A binder for this site on a CoA-binding protein from a Leptospiraceae bacterium faces a mixed chemical problem. Loops rich in lysine and other polar residues lie beside a tyrosine and a stretch of valine, proline and glycine. The binder has to cover the greasy parts while leaving partners, or water, for the polar ones.

The target sequence is MENVVLEKLKKKDLKIFLIGATNDKTKYGNTIYRDLKSKNIEVYGINPKATTIENDKAYHTIHEPNVKPDILNFVVPPKIGIEIIRDAINSGFDNFWLQPGAESEEIISLLEANKKNYLAHSCVMVQTR

The starting design, a 63-residue minibinder, is SPEEVLREAEELSAEFVEKFEMILDRARNGSPLDDSGNTPEDILDDLRFFFAQTAVRFRAILQ

The predicted pose of the binder on its target:
């Protein structure tokens, strides 16, 4: 069976919230943000402190963009990601992409207990080539 | 083709070296970005993410 989150990549007007997007070029959150932009994917950078990322408007929470995402993509440590995931679950978000290193047993158990769609151990840069 | 695989691996390897050196430079000299900073734990978390995602990208070249 094909993964539900992965299938969202086929959408014509794909919208991705990138949790952990950053201006710090040493972090994959910057690399992924720039990669998705170069592919003309509508990516929204979520960062608790940044007001811009690569000179684009950035958002402090998953609630600030005035659009519904197709995918929440997480590139933050699990201890940070789990709190955002709890908020997202309680807010009705359904499709979670955990970049390599962003997953944990606790996060996966939480998503499964709430019957959410998720993909782990895959890189969105690879899957959108 | 074997030539395309080699080229992709060389390009990713070059990116790997560049990013790795940037992480080490941040560890030595600090980052102007304000996040949680440059504690040993911060650097190790960044390296873990760096290696985990890079490994997935290398595997994808072979597939």
């Amino acid at each position: 069976m094909e993964n539900v989150v992965l299938e969202k990549l086929k959408k014509k007007d794909l919208k991705i919230f990138l949790i952990g997007a950053t201006n710090d070029k040493t972090k994959y959150g910057n690399t992924i943000y720039r990669d998705l932009k170069s592919k003309n994917i509508e990516v929204y950078g979520i960062n608790p402190k940044a007001t811009t990322i690569e000179n684009d408007k950035a958002y402090h929470t998953i609630h600030e963009p005035n659009v519904k995402p197709d995918i929440l993509n997480f590139v933050v440590p699990p201890k940070i990601g789990i709190e955002i995931i709890r908020d997202a679950i309680n807010s009705g978000f359904d499709n979670f992409w955990l970049q390599p290193g962003a997953e944990s047993e606790e996060i996966i158990s939480l998503l499964e207990a709430n019957k959410k769609n998720y993909l782990a151990h895959s890189c969105v840069m690879v899957q959108t080539r | 083709s074997p030539e395309e695989v080699l080229r992709e691996a060389e390009e990713l390897s070059a990116e790997f070296v560049e990013k790795f050196e940037m992480i080490l430079d941040r560890a030595r000299n600090g980052s102007p970005l304000d996040d949680s900073g440059n504690t040993p734990e911060d650097i190790l978390d960044d390296l873990r993410f760096f290696f985990a995602q890079t490994a997935v990208r290398f595997r994808a070249i072979l597939q």

The binder meets the target with two helices and the loop between them. Every structure and outcome here comes from computation, and none has been checked at the bench. Each step mutates the best design so far and is judged against it.

The first step pairs Phe50→Tyr + Ala60→Leu on the binder's second helix, where Phe50 rests against the target's Tyr28 and Ala60 against its Val126. The variant is probably a far weaker binder than the starting design. It has no reliable modelled pose, so we cannot read its contacts or divide the blame between the mutations.

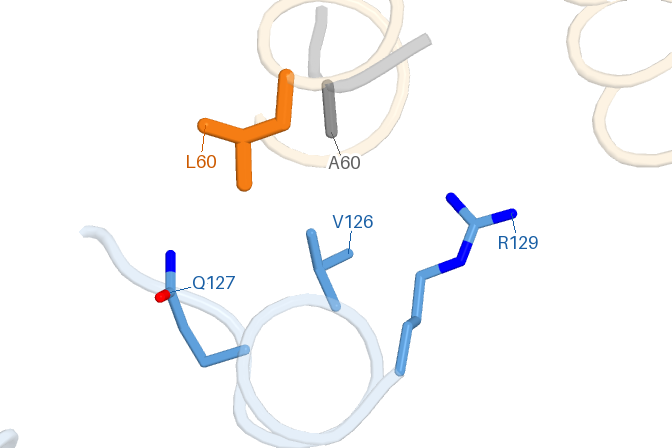
Ala60→Leu near the target's Val126, Gln127 and Arg129, with the old side chain gray, the new one orange and target residues blue. Each close-up shows one of several predicted models, with close polar atoms joined by dashes; a bond that most other predictions lack is treated as absent in the text.

Ser31→Arg changes a loop residue that has no steady contact with the target. It probably leaves the binder holding on about as tightly. The arginine finds no lasting partner either, and although the binder's Asp34 gains a hydrogen bond to the target's Thr22, the mutation is not kept.

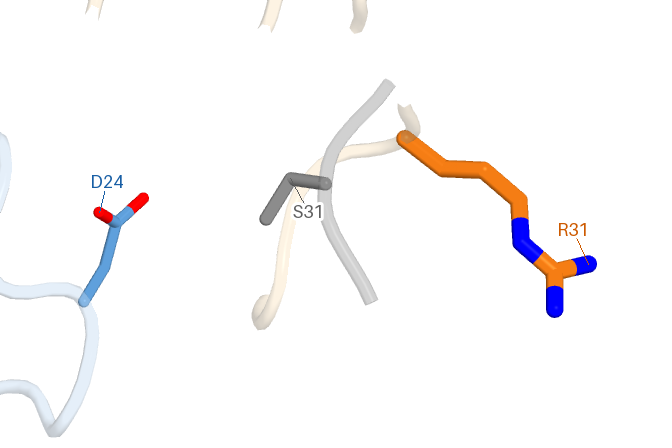
Ser31→Arg and the target's Asp24.

Thr54→Tyr replaces a second-helix residue that hydrogen-bonds to the target's Tyr28. The model reports essentially unaltered binding. The new ring packs against Tyr28 instead, while the binder's Phe50 loses touch with that tyrosine and its Arg57 with the target's Met125. Gains and losses seem to cancel, and threonine stays.

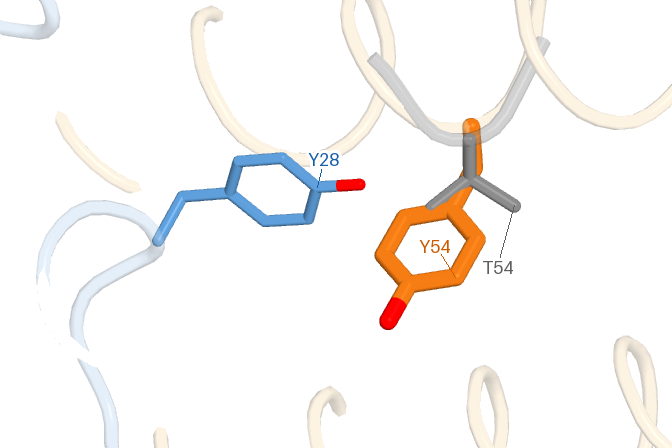
Thr54→Tyr beside the target's Tyr28.

Next is Val56→Met, where the valine sits on the target's Pro100. The predicted effect on binding is unfavorable. Methionine keeps the proline contact and also reaches the target's His121, so the contacts alone don't explain the drop. A long, flexible chain may cost more to hold still than it earns here.

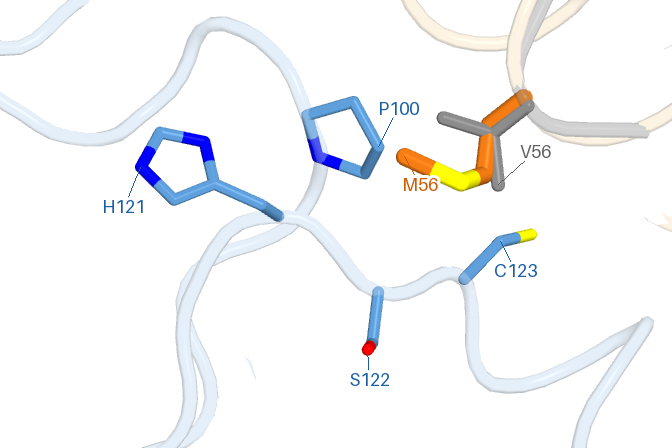
Val56→Met with the target's Pro100, His121, Ser122 and Cys123.

Asp45→Tyr + Arg48→Met removes two charges from the second helix. Asp45 only grazes the target's Pro77, while Arg48 hydrogen-bonds to the backbone of its Gly101. Compared with the best design so far, this is probably the weaker binder. Tyrosine lies against the target's Pro77 and Lys79, but methionine makes no steady contact. The lost hydrogen bond could matter, as could the lost negative charge near a lysine.

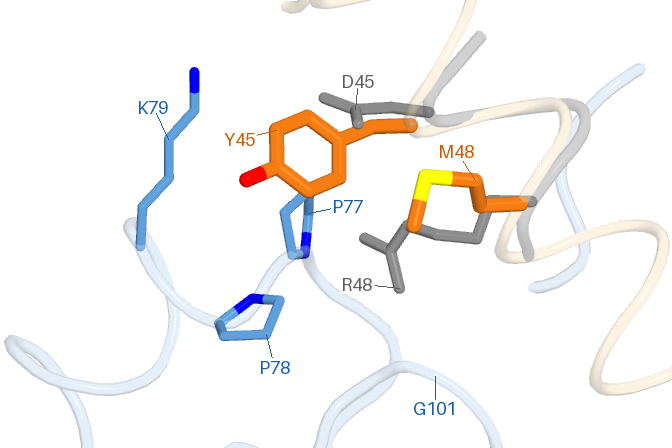
Asp45→Tyr + Arg48→Met with the target's Pro77, Pro78, Lys79 and Gly101.

In the binder's loop, Leu33→Thr shortens a side chain that leans on the target's Asn23 and Asp24. Binding is expected to stay about as tight. Threonine touches only Asn23, suggesting that this polar edge gains little from leucine's extra reach. The design keeps its leucine.

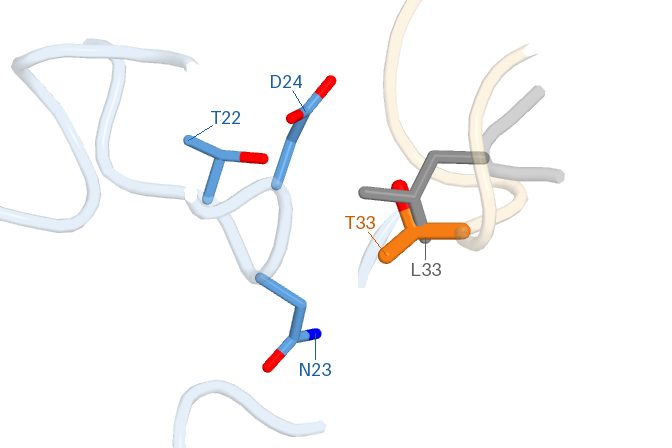
Leu33→Thr near the target's Thr22, Asn23 and Asp24.

Gln53→Arg goes to the middle of the second helix's binding face, where glutamine packs against the target's Tyr28 and Pro100 and hydrogen-bonds to its Gln99. The model points to severely impaired binding, and it cannot place the binder with confidence. A plausible reason is that arginine pushes a bulky, charged group into largely nonpolar surroundings.

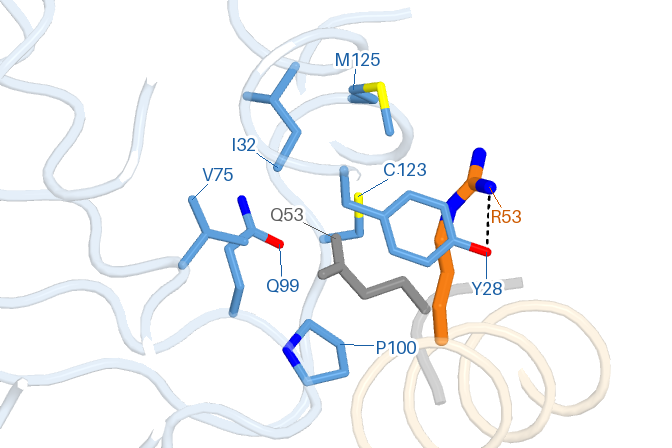
Gln53→Arg among the target's Tyr28, Ile32, Val75, Gln99, Pro100, Cys123 and Met125.

Gln53→Met replaces the same glutamine, again giving up the amide that bonds to the target's Gln99. The computed effect on binding is strongly favorable. Methionine packs against the target's Tyr28, Gln99 and Pro100 and extends to Ile32 and Cys123. Elsewhere, the binder's Lys19 settles against the target's Thr31 and its Phe49 against Pro100, while Phe50 eases away from Tyr28. The pocket appears to value a flexible, hydrophobic filling above a hydrogen bond, which also fits the arginine result. This becomes the best design so far.

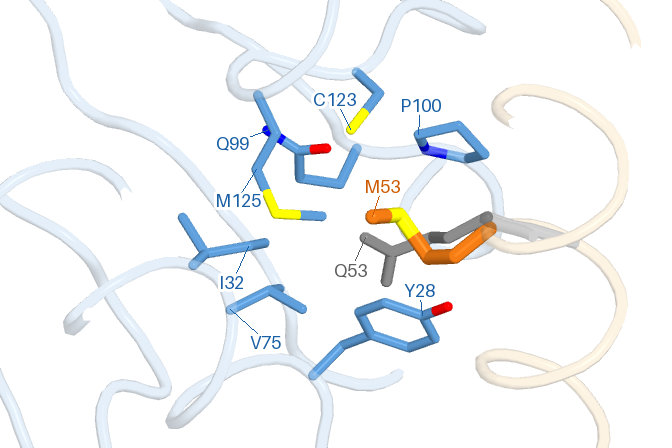
Gln53→Met among the target's Tyr28, Ile32, Val75, Gln99, Pro100, Cys123 and Met125.

Arg26→Leu moves to the first helix. The arginine forms a salt bridge with the target's Asp24 and both hydrogen-bonds to and packs against its Thr26, though it lies near the like charge of Lys27. The variant is probably a much weaker binder. Leucine makes no steady contact, and the binder's Leu33 comes away from the target's Asn23 and Asp24. Arginine's polar links seem to anchor this side of the interface, outweighing any repulsion.

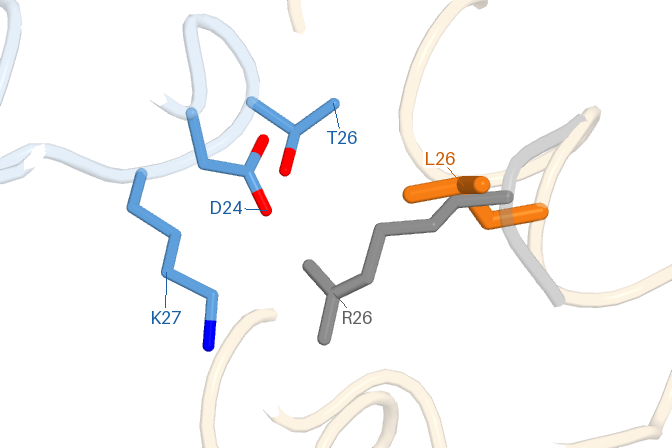
Arg26→Leu facing the target's Asp24, Thr26 and Lys27.

Phe50→Tyr now comes alone, at a ring that by this point only brushes the target's Tyr28. It probably leaves the binder gripping less tightly. Tyrosine does pack against Tyr28, but the contacts that the binder's Lys19 and Phe49 gained with Met53 disappear. The added hydroxyl may nudge the binder out of its better seating.

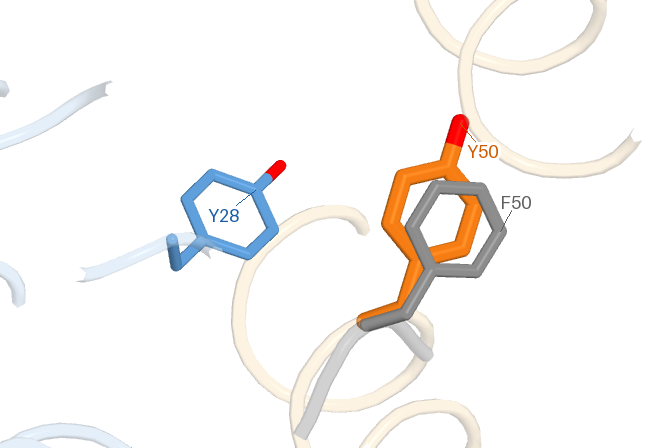
Phe50→Tyr beside the target's Tyr28.

Ala60→Phe puts a ring where a methyl group meets the target's Val126. The model forecasts impaired binding. Phenylalanine still touches Val126, but the binder's Met53 loses contact with the target's Ile32. Bulk near the end of the helix may lever it away from the pocket. Both this step and the previous one suggest possible faults in the opening pair, though leucine at position 60 remains untested alone.

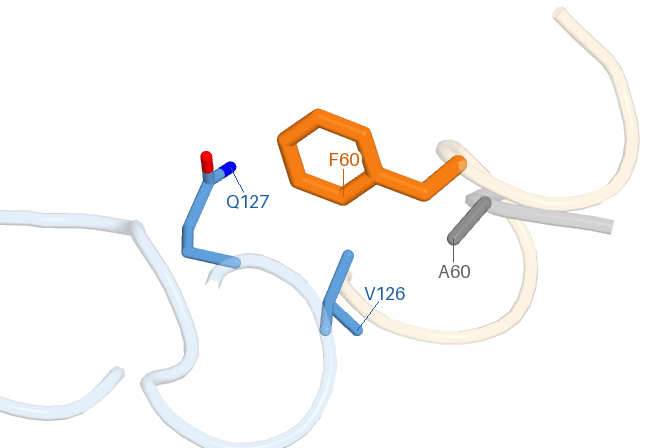
Ala60→Phe with the target's Val126 and Gln127.

Arg57→Lys keeps the positive charge of a residue that hydrogen-bonds to the target's Tyr28 and packs against Tyr28 and Met125. The predicted effect is strongly unfavorable. Lysine loses those contacts and merely skims the target's Val126, and even the binder's distant Lys19 lets go of its partners. What counts is probably arginine's reach and its flat guanidinium group, which can pack and donate hydrogen bonds at once.

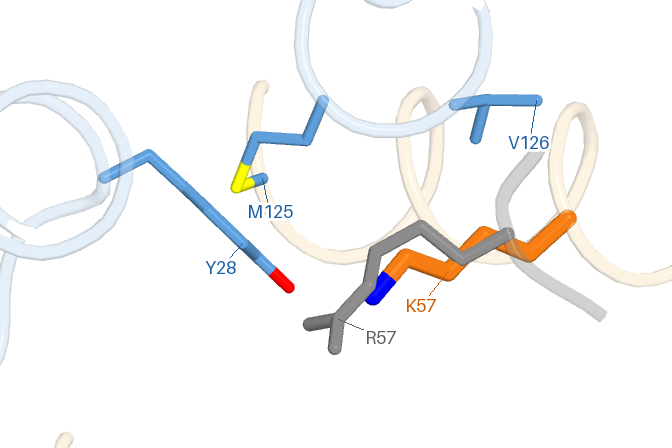
Arg57→Lys near the target's Tyr28, Met125 and Val126.

Phe49→Leu trims a ring that spreads over the target's Val75, Val76, Pro77, Pro100, Gly101 and Ala102. Against the best design so far, the variant is probably an equally good binder. Leucine gives up the prolines but covers the rest, and the binder's Ser36 gains a hydrogen bond to the target's Lys27 as some first-helix contacts fade. An aromatic ring seems unnecessary here, but with no clear gain the mutation is set aside.

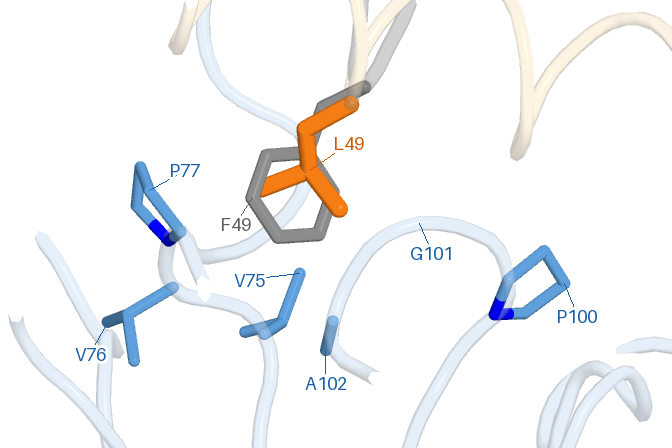
Phe49→Leu over the target's Val75, Val76, Pro77, Pro100, Gly101 and Ala102.

Leu33→Ile + Asp34→Glu makes two conservative changes in the loop. Leu33 lies against the target's Asn23 and Asp24, and Asp34 has a backbone hydrogen bond with the target's Lys49. Together they probably loosen binding. Isoleucine keeps leucine's contacts, whereas glutamate has no steady partner. That casts suspicion on position 34, although this step cannot separate the two mutations.

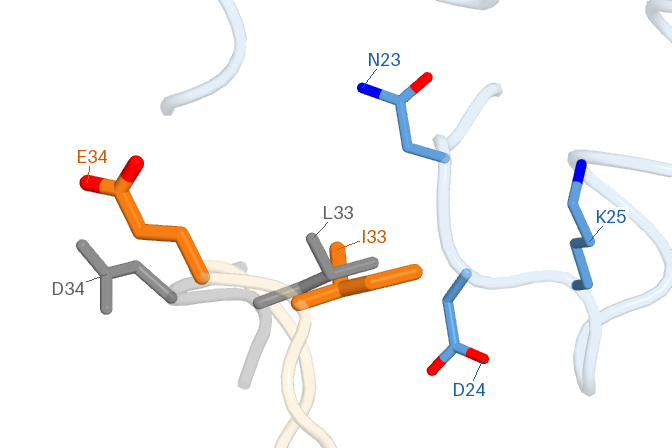
Leu33→Ile + Asp34→Glu near the target's Asn23, Asp24 and Lys25.

Phe49→Ile returns to the ring covering the target's patch from Val75 to Pro77 and Pro100 to Ala102. The model indicates improved binding. Isoleucine packs against Val75, Val76, Pro77 and Gly101. Meanwhile the binder's Phe50 regains the target's Tyr28, and its Asp35 adds a backbone hydrogen bond with Lys27. Since leucine only matched phenylalanine, shape probably matters as well as size: isoleucine branches closer to the backbone and keeps the Pro77 contact that leucine lost. Ile49 joins Met53 in the best design so far.

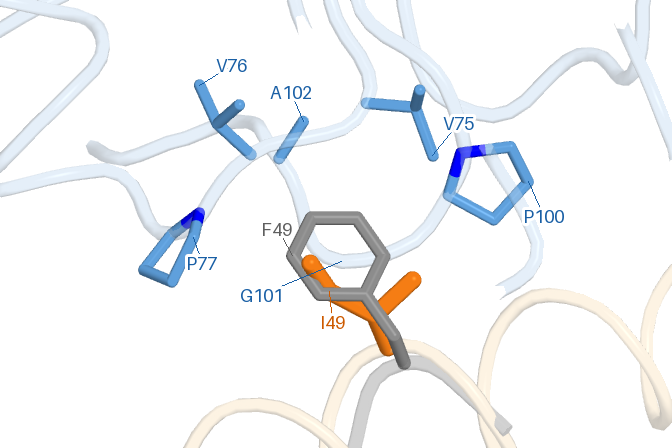
Phe49→Ile over the target's Val75, Val76, Pro77, Pro100, Gly101 and Ala102.

Phe50→Leu removes the neighboring ring, now back against the target's Tyr28. The computed effect on binding is negligible. Leucine also packs against Tyr28, and contacts elsewhere reshuffle in both directions. Taken with the tyrosine result, this suggests that the position accepts plain hydrocarbon, aromatic or not, more readily than a hydroxyl-bearing ring. Phenylalanine stays.

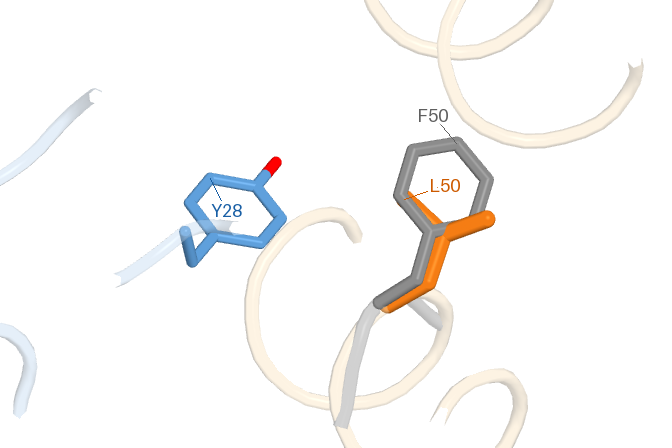
Phe50→Leu beside the target's Tyr28.

Asp35→Ala + Arg59→Pro alters both the loop and the second helix. Asp35 hydrogen-bonds to the target's Thr22 and Asn47, has a backbone hydrogen bond with Lys27, and packs against Asn47 and Lys49. Arg59 has no steady target contact. This variant is probably a far weaker binder than the best design so far. Neither new residue holds on to the target, and the binder's Asp34 and Ser36 lose their hydrogen bonds to it too. Removing the aspartate may unravel the loop's network, but proline also disrupts helices, so either or both could be responsible.

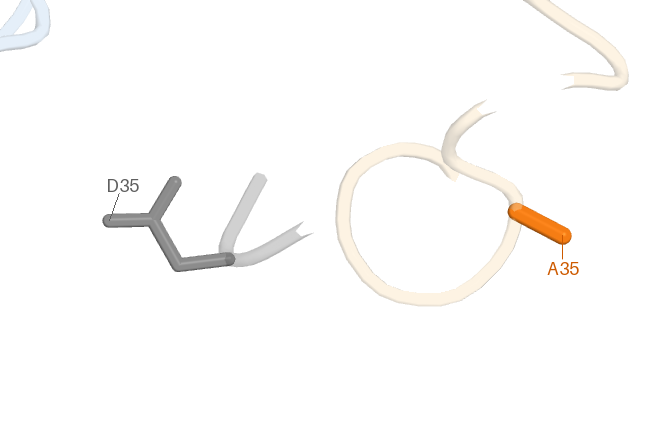
Asp35→Ala, with the old binder laid onto the new pose and no target residue close enough to be drawn.

Val5→Thr + Lys19→Gln changes the first helix. Val5 makes no steady target contact. Lys19 hydrogen-bonds to the target's Thr31 and the backbone of its Lys25, but sits close to the positive charge of its Arg34. The pair probably leaves the binder holding the target more tightly. Thr5 stays clear of the target, while Gln19 packs against the target's Thr26 and hydrogen-bonds to its backbone. The binder's Ile23 and Arg26 also settle against that threonine as Met22 leaves it. Keeping a hydrogen bond while shedding a repulsive charge is a likely explanation, though neither mutation is tested alone. Both are kept.

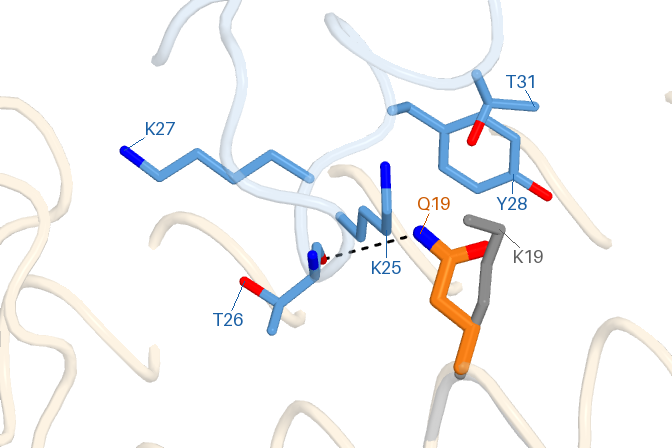
Lys19→Gln with the target's Lys25, Thr26, Lys27, Tyr28 and Thr31.

The best design overall carries Val5→Thr + Lys19→Gln + Phe49→Ile + Gln53→Met. It is predicted to bind far better than the starting design, with a confidently modelled interface.

Its sequence is SPEETLREAEELSAEFVEQFEMILDRARNGSPLDDSGNTPEDILDDLRIFFAMTAVRFRAILQ

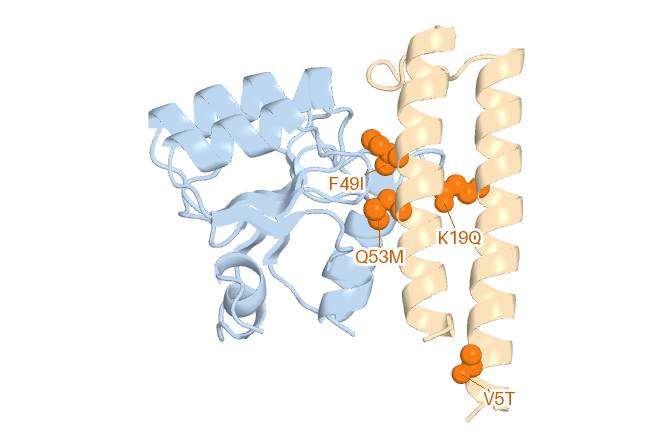
The whole final complex, with the target pale blue, the binder pale orange and the side chains that differ from the start as orange spheres.

For this target, the predictions favor a well-fitted hydrophobic center on the binder's second helix. That means methionine at position 53, in the pocket lined by the target's Tyr28, Ile32, Pro100 and Cys123, and isoleucine at 49, on the patch from Val75 to Pro77. Position 50 takes phenylalanine or leucine, while 56 and 60 do best with their small valine and alanine.

Around that center, they favor specific polar side chains: the binder's Arg57 against the target's Tyr28 and Met125, and its Arg26 against the loop carrying Asp24 and Thr26. On the less direct evidence of paired mutations, they also favor a neutral glutamine at binder position 19 and aspartates at 34 and 35. The changes to avoid are arginine in the central pocket, lysine at 57, a hydrocarbon at 26, tyrosine at 50 and extra bulk at 56 or 60.